# Editing a minibinder against Expansin-A12

The target was the expansin-like CBD domain of Expansin-A12 from Arabidopsis thaliana.

Target sequence: NFNMVMISNVGGGGSVRSVAVRGSKGKTWLQMTRNWGANWQSSGDLRGQRLSFKVTLTDSKTQTFLNVVPSSWWFGQTFSS

Starting binder: MSLKEKFEKIAKLFEEFVRKADRRAKEKGYDGEILMQVFPNGKIVSNSTSKEFFEDEELRKLLEEFKKKVREVLS

Structure prediction before any mutation:
């Protein structure tokens, strides 16, 4: 899983406690695992799906990033790079 | 450099970016979350809960500097 996701609060007093991801084809939020620092990873194969993220802060507030990553995000496929 | 080593370097670049962005944001009274997804081909997706992070000139400059450094690591 080579999808690098970095999330942080900026300007506020809260820190990121947990992050969940959901693919556009599914309806279930998958809890992500913190790798190191602000980096998070998912155990699921979400290639070919738009991605949404749900971020829970240390003050228990929740912020949602709906469909913010396009379905073409996965690498090694169609890009001429 | 391995892909893992590249990602570790990028994580440190993100921490540096966050420190600078946090200082500016606190100065201006902004408060929000920033999310970045980095792909090995150099594509970067950035989003925030606060429009100020993309409207403020200094924050935009910091973001573009970060993106440039990330692309250099992945090139």
């Amino acid at each position: 899983n080579f999808n690098m996701v970095m999330i942080s609060n900026v300007g506020g007093g809260g820190s990121v406690r947990s992050v969940a991801v959901r693919g556009s084809k599914g309806k279930t939020w998958l809890q992500m695992t913190r790798n190191w620092g602000a980096n998070w990873q998912s155990s699921g194969d979400l290639r070919g799906q738009r991605l949404s993220f749900k971020v829970t802060l240390t003050d228990s507030k929740t912020q949602t990033f709906l469909n913010v990553v396009p379905s073409s995000w996965w690498f090694g496929q169609t890009f001429s790079s | 450099m391995s892909l893992k080593e590249k990602f570790e370097k990028i994580a440190k670049l993100f921490e540096e970016f966050v420190r600078k962005a946090d200082r500016r944001a606190k100065e201006k009274g902004y408060d929000g979350e920033i999310l970045m997804q980095v792909f090995p081909n150099g594509k970067i997706v950035s989003n925030s809960t606060s429009k100020e992070f993309f409207e403020d000139e200094e924050l935009r400059k910091l973001l573009e500097e970060f993106k440039k450094k990330v692309r250099e690591v992945l090139s």

Every structure and binding outcome here was computed, and none was measured.

## 1. F7M and K26N

In the starting binder, the first baseline, helix 1 residue Phe7 touched target Phe2 and Met4, while Lys26 touched target Gly11. The variant performed about the same in silico and was dropped. Met7 kept both partners and added target Trp36, and Asn26 hydrogen-bonded to the target's Gly12 backbone. Position 7 apparently needed no aromatic ring.

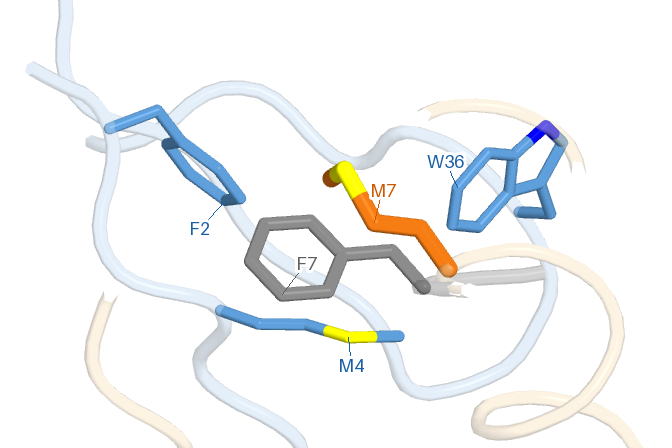
F7M with target Phe2, Met4 and Trp36 (old side chain gray, new orange, target blue). Only one of the repeated predictions is pictured each time, with dashes for its possible hydrogen bonds; the text counts only contacts that most of the models share.

## 2. F14W

Binder Phe14, on helix 1, rested against target Met6, Ile7, Ser8 and Ala38. Tryptophan was predicted to stabilize the complex and entered the baseline. It lost Ala38 but hydrogen-bonded to Ser8, suggesting that a broad ring with a polar NH suited this partly polar patch.

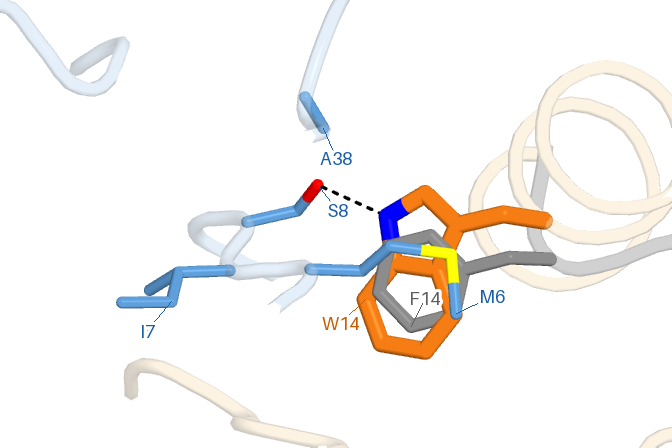
F14W with target Met6, Ile7, Ser8 and Ala38.

## 3. E33H

On binder strand 1, Glu33 hydrogen-bonded to target Asn9 and touched Leu57 and Phe65. Predicted stability barely moved, so the baseline stood. In a shifted pose, His33 bonded through its backbone to target Asn9 and Val10, perhaps offsetting the lost packing.

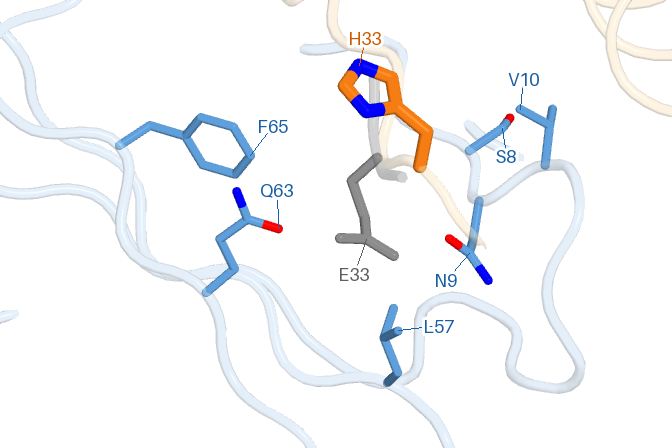
E33H with target Asn9, Val10, Leu57 and Phe65.

## 4. W14F and G32M

Binder Trp14 covered target Met6 through Ser8, while Gly32, on strand 1, made backbone hydrogen bonds with target Asn9 and Val10. This pair underperformed in silico and was discarded. Met32 leaned on Val10, but these positions lost their bonds to Ser8 and Asn9. Undoing F14W probably contributed.

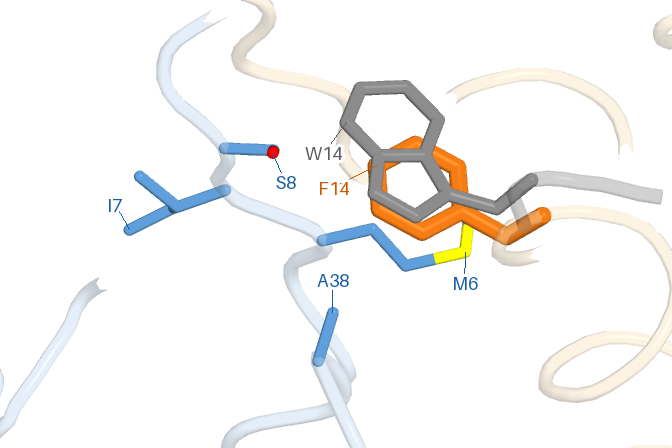
W14F with target Met6, Ile7, Ser8 and Ala38.

## 5. Q37V and N47R

Binder Gln37, on strand 1, hydrogen-bonded to target Asn3 and touched Val5; Asn47, on strand 2, met target Phe65 and Val68. The variant slightly outperformed the baseline in silico and replaced it. Val37 contacted target Asn3, Val5, Phe53 and Val69, while Arg47 kept the same partners. Valine plausibly suited that greasy patch, though neither edit was tested alone.

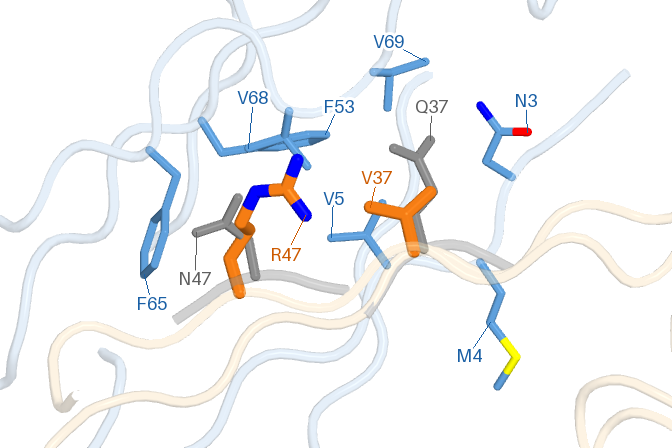
Q37V and N47R with target Val5, Phe53, Phe65, Val68 and Val69.

## 6. G32L and V38R

Along binder strand 1, Gly32 and Val38 paired with the backbones of target Val10 and Met4, respectively. The edits were predicted to destabilize the complex severely and were rejected. Leu32 kept its pairing, but Arg38 only grazed target Asn3 and Met4. A charge beside nonpolar Met4 may have loosened the strand.

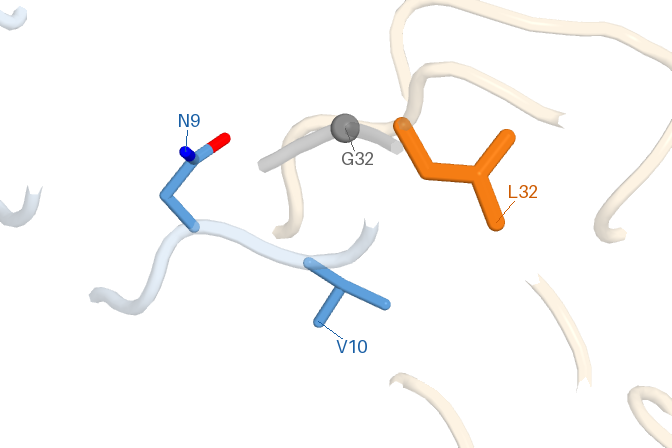
G32L with target Asn9 and Val10.

## 7. A11M and K43W

Ala11, on binder helix 1, touched target Trp36, and Lys43, on strand 2, touched target Trp73. A slight predicted stabilization carried both edits forward. Met11 reached target Met6, Trp36 and Gly37, and Trp43 met target Pro70 and Trp73. Wider nonpolar contact may have outweighed the loss of binder Trp14's hydrogen bond.

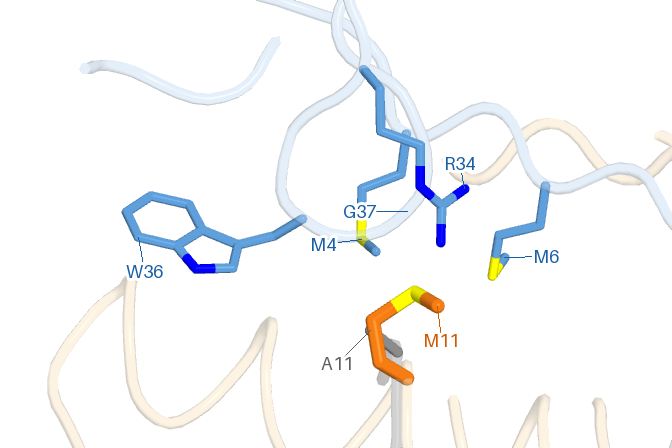
A11M with target Met6, Trp36 and Gly37.

## 8. M36F and S48Y

Binder Met36, on strand 1, paired with the target's Met6 backbone; Ser48, on strand 2, hardly reached target Phe65. In silico, the variant underperformed and was set aside. Phe36 kept the pairing and pressed against Met6, while Tyr48 gained nothing. The bulkier rings possibly disturbed packing elsewhere, as binder Trp43 lost target Pro70.

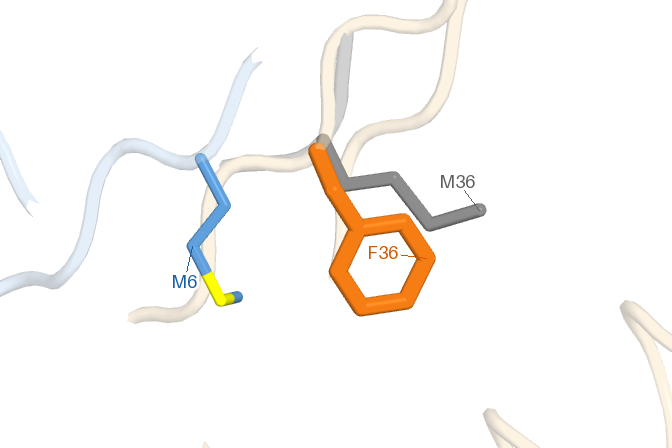
M36F with target Met6.

## 9. D31L, I34E and M36L

Binder loop residue Asp31 hydrogen-bonded to target Asn9 and Gly12. On strand 1, Ile34 paired with target Ser8 and touched Val10, and Met36 paired with target Met6. The trio underperformed badly in silico and was dropped. No reliable pose emerged, leaving no contacts to explain why, though a charge near Val10 was one suspect.

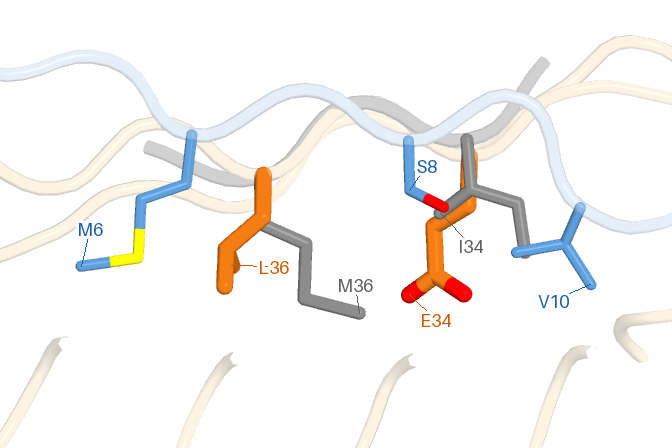
I34E and M36L with target Met6, Ser8 and Val10.

## 10. G32M and W43F

Binder Gly32 bonded to target Asn9 and Val10, and Trp43 lay against target Pro70 and Trp73. With a slight destabilization predicted, the baseline held. Met32 kept both bonds and added packing against Val10, but Phe43 moved to target Phe79, Ser80 and Ser81. Helix 1 also lost some contacts, a possible cause.

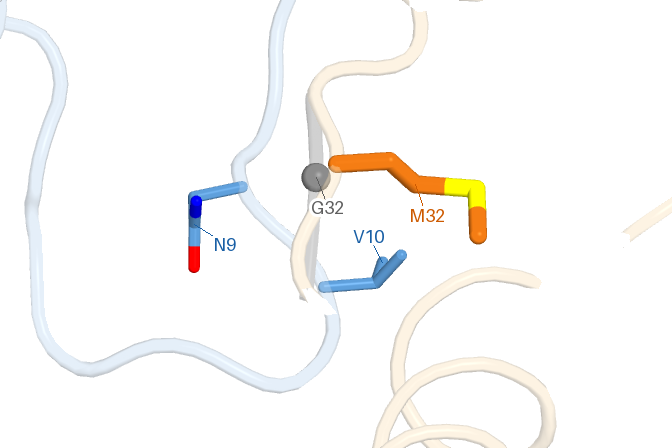
G32M with target Asn9 and Val10.

## 11. L3N, I10V and V38Y

On binder helix 1, Leu3 touched target Phe79, and Ile10 touched target Met4 and Met6. Binder Val38 paired with Met4 and contacted Met6. The variant underperformed in silico and was not kept. Tyr38 retained the pairing, but Asn3 on the binder had no steady partner and binder Val10 lost Met4, so thinner nonpolar coverage may have hurt.

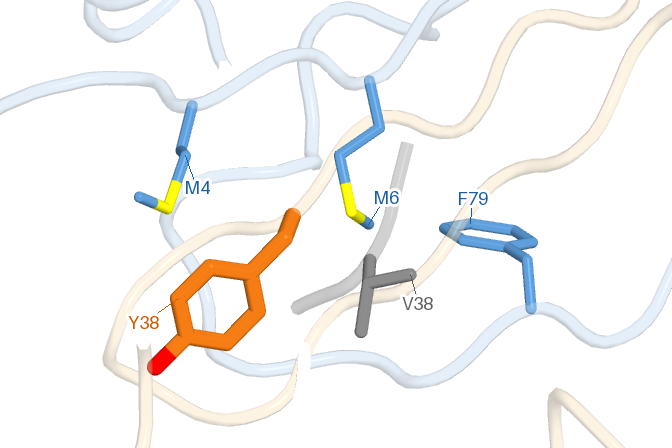
V38Y with target Met4, Met6 and Phe79.

## 12. G32Q

Binder Gly32 held target Asn9 and Val10 through its backbone. Glutamine was predicted to destabilize the complex greatly and was rejected. No trustworthy pose remained. Since methionine and leucine had both fitted against Val10, polarity seemed a likelier problem than size.

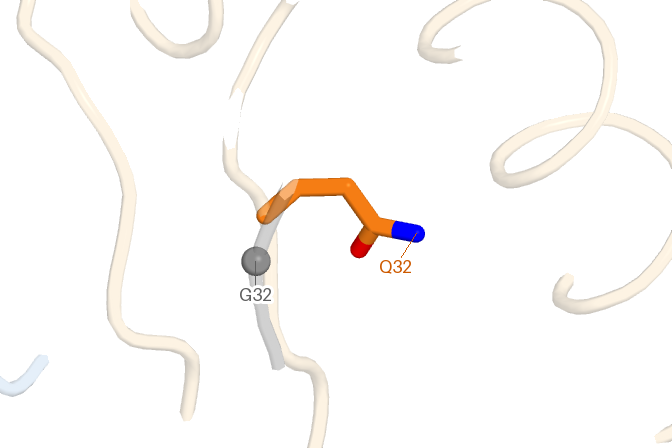
G32Q, with the old binder laid onto the new pose and no target residue close enough to draw.

## 13. I10W and W14Y

Binder Ile10 touched target Met4 and Met6, and Trp14 spanned target Met6 through Ser8. The baseline stayed, as this variant underperformed by a wide margin in silico. Both new rings touched Met6 and Tyr14 hydrogen-bonded to Ser8, but the pose shifted and binder Phe7 lost target Phe2 and Met4. Bulky Trp10 may have displaced the helix.

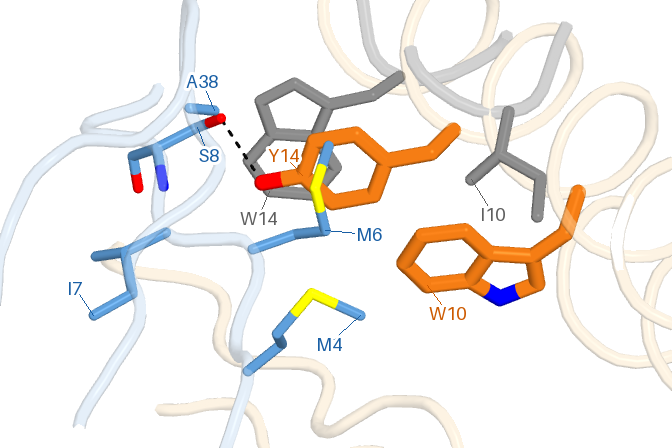
I10W and W14Y with target Met4, Met6, Ile7 and Ser8.

## 14. G32M and E33T

Binder Gly32 bonded to target Asn9 and Val10, while Glu33 bonded to Asn9 and touched target Leu57. Together the edits were predicted to stabilize the complex slightly, and both were kept. Met32 lay against Val10, and Thr33 held Asn9 while touching target Phe65. Given its earlier showings, methionine's value apparently depended on the accompanying edit.

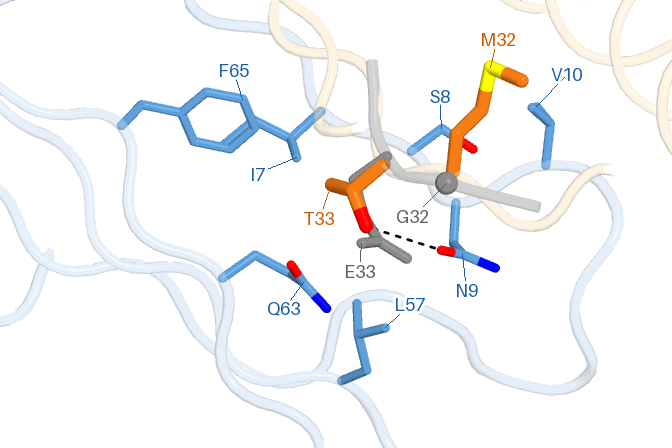
G32M and E33T with target Asn9, Val10, Leu57 and Phe65.

## 15. D31E, M36I and W43F

Binder Asp31 contacted target Asn9 and Gly12, Met36 paired with target Met6, and Trp43 touched target Pro70 and Trp73. This variant narrowly outperformed the baseline in silico and took its place. Glu31 added target Gly11, Ile36 preserved the pairing, and Phe43 kept only Pro70. Glutamate's reach or isoleucine's preference for strands could have helped.

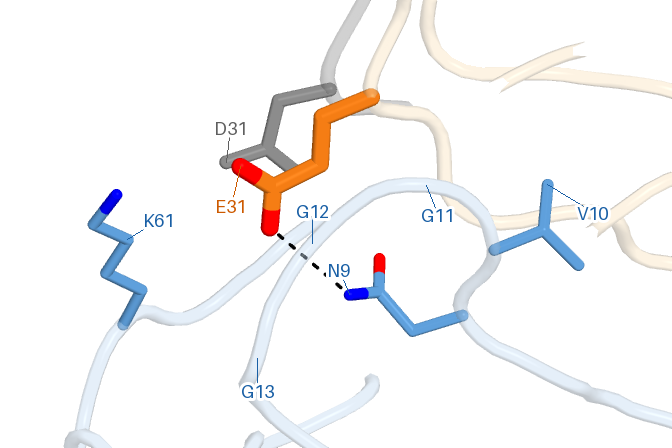
D31E with target Asn9, Gly11, Gly12 and Lys61.

## 16. M11E, N41D and T49S

Binder Met11 touched target Met4, Met6 and Gly37. In the binder's loops, Asn41 had no steady partner and Thr49 met target Gln63 and Phe65. The result was a near tie in silico, and nothing was kept. Glu11 traded both methionines for a hydrogen bond to the target's Ala38 backbone, perhaps an even exchange. Asp41 skimmed the target, and Ser49 lost Phe65.

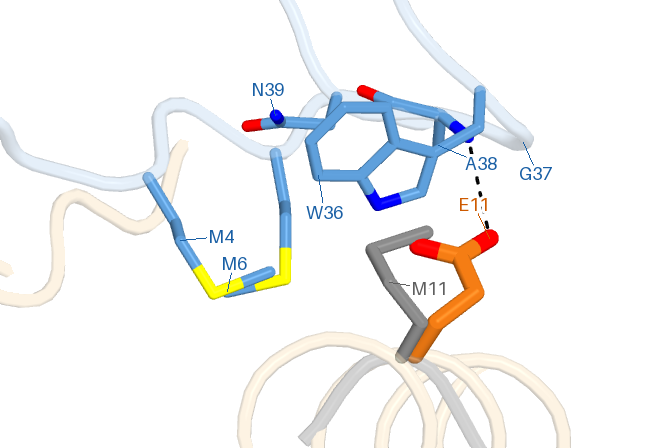
M11E with target Met4, Met6, Gly37 and Ala38.

## 17. E8K and E64D

Neither Glu8, on binder helix 1, nor Glu64, on helix 3, touched the target consistently. Predicted stability was essentially unchanged, and the baseline remained. The replacements made no steady contact either, which probably explained the tie.

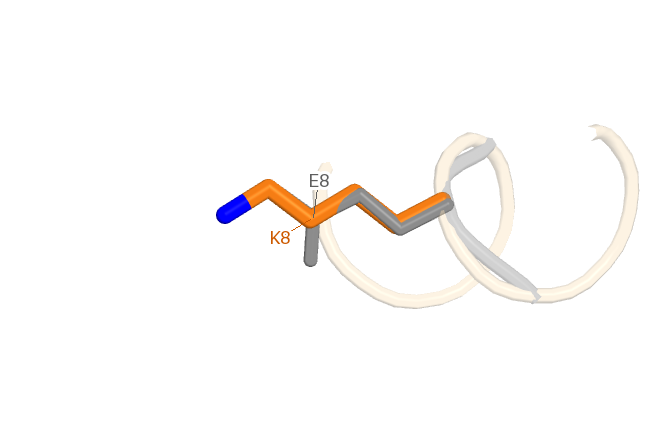
E8K, with no target residue close enough to draw.

## 18. T49S

Binder Thr49 sat against target Gln63 and Phe65. Serine roughly matched the baseline in silico and was not adopted. It kept only Gln63, suggesting that threonine's methyl group mattered little.

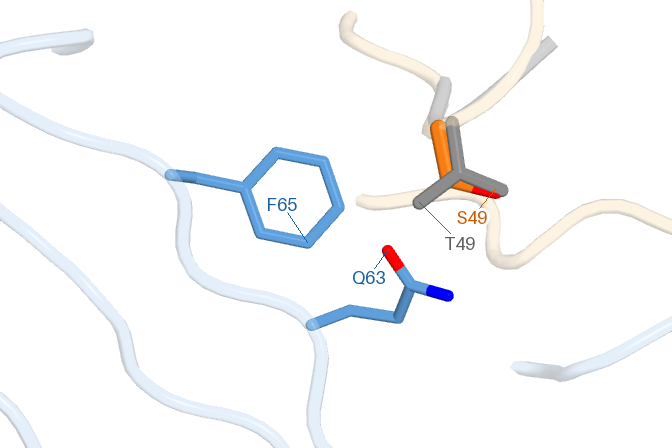
T49S with target Gln63 and Phe65.

## 19. M11R

Binder Met11 contacted target Met4, Met6 and Gly37. Arginine was predicted neither to stabilize nor to destabilize the complex appreciably, so methionine stayed. Arg11 lay against target Trp36 instead, hinting that this position offered several comparable ways to make contact.

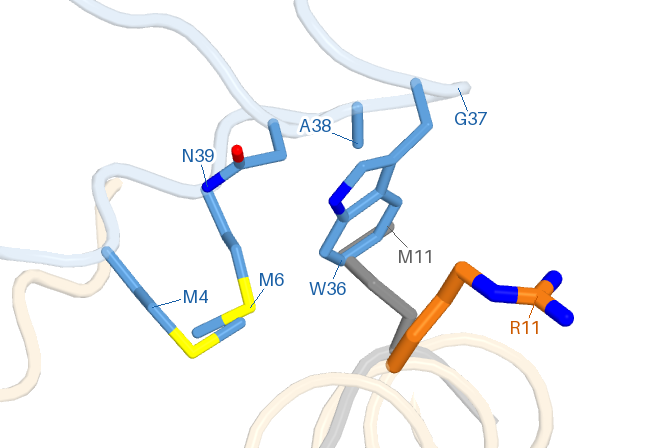
M11R with target Met4, Met6, Trp36 and Gly37.

## What the predictions favored

Variant 15 was the overall best, carrying A11M, F14W, D31E, G32M, E33T, M36I, Q37V, K43F and N47R. It far outperformed the start in silico, with moderate confidence in its predicted interface.

Final binder: MSLKEKFEKIMKLWEEFVRKADRRAKEKGYEMTILIVVFPNGFIVSRSTSKEFFEDEELRKLLEEFKKKVREVLS

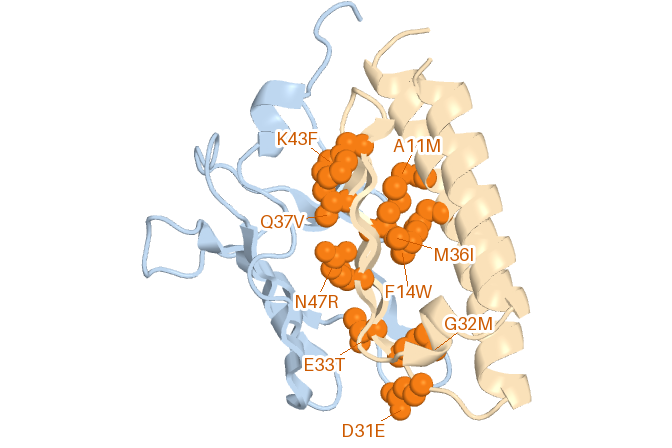
The final complex, with the target pale blue, the binder pale orange and side chains that differ from the start as orange spheres.

The predictions favored a binder strand running along target Met4 through Val10, with backbone hydrogen bonds from binder positions 32, 34, 36 and 38. The best design had methionine, isoleucine or valine at these sites, while its Leu35 and Val37 covered the nonpolar patch around target Phe53. Polar side chains at binder positions 31 and 33 hydrogen-bonded to target Asn9.

On helix 1, the models favored nonpolar side chains at positions 7 and 10, over target Phe2, Met4 and Met6, and tryptophan at 14, the only edit to improve the prediction when tested alone. Binder positions 8, 11, 41, 49 and 64 tolerated the changes tried.

The predictions argued against glutamine at binder position 32. Less certainly, because those edits came in groups, they also disfavored charge at 34 or 38 and large rings at 10, 36 or 38.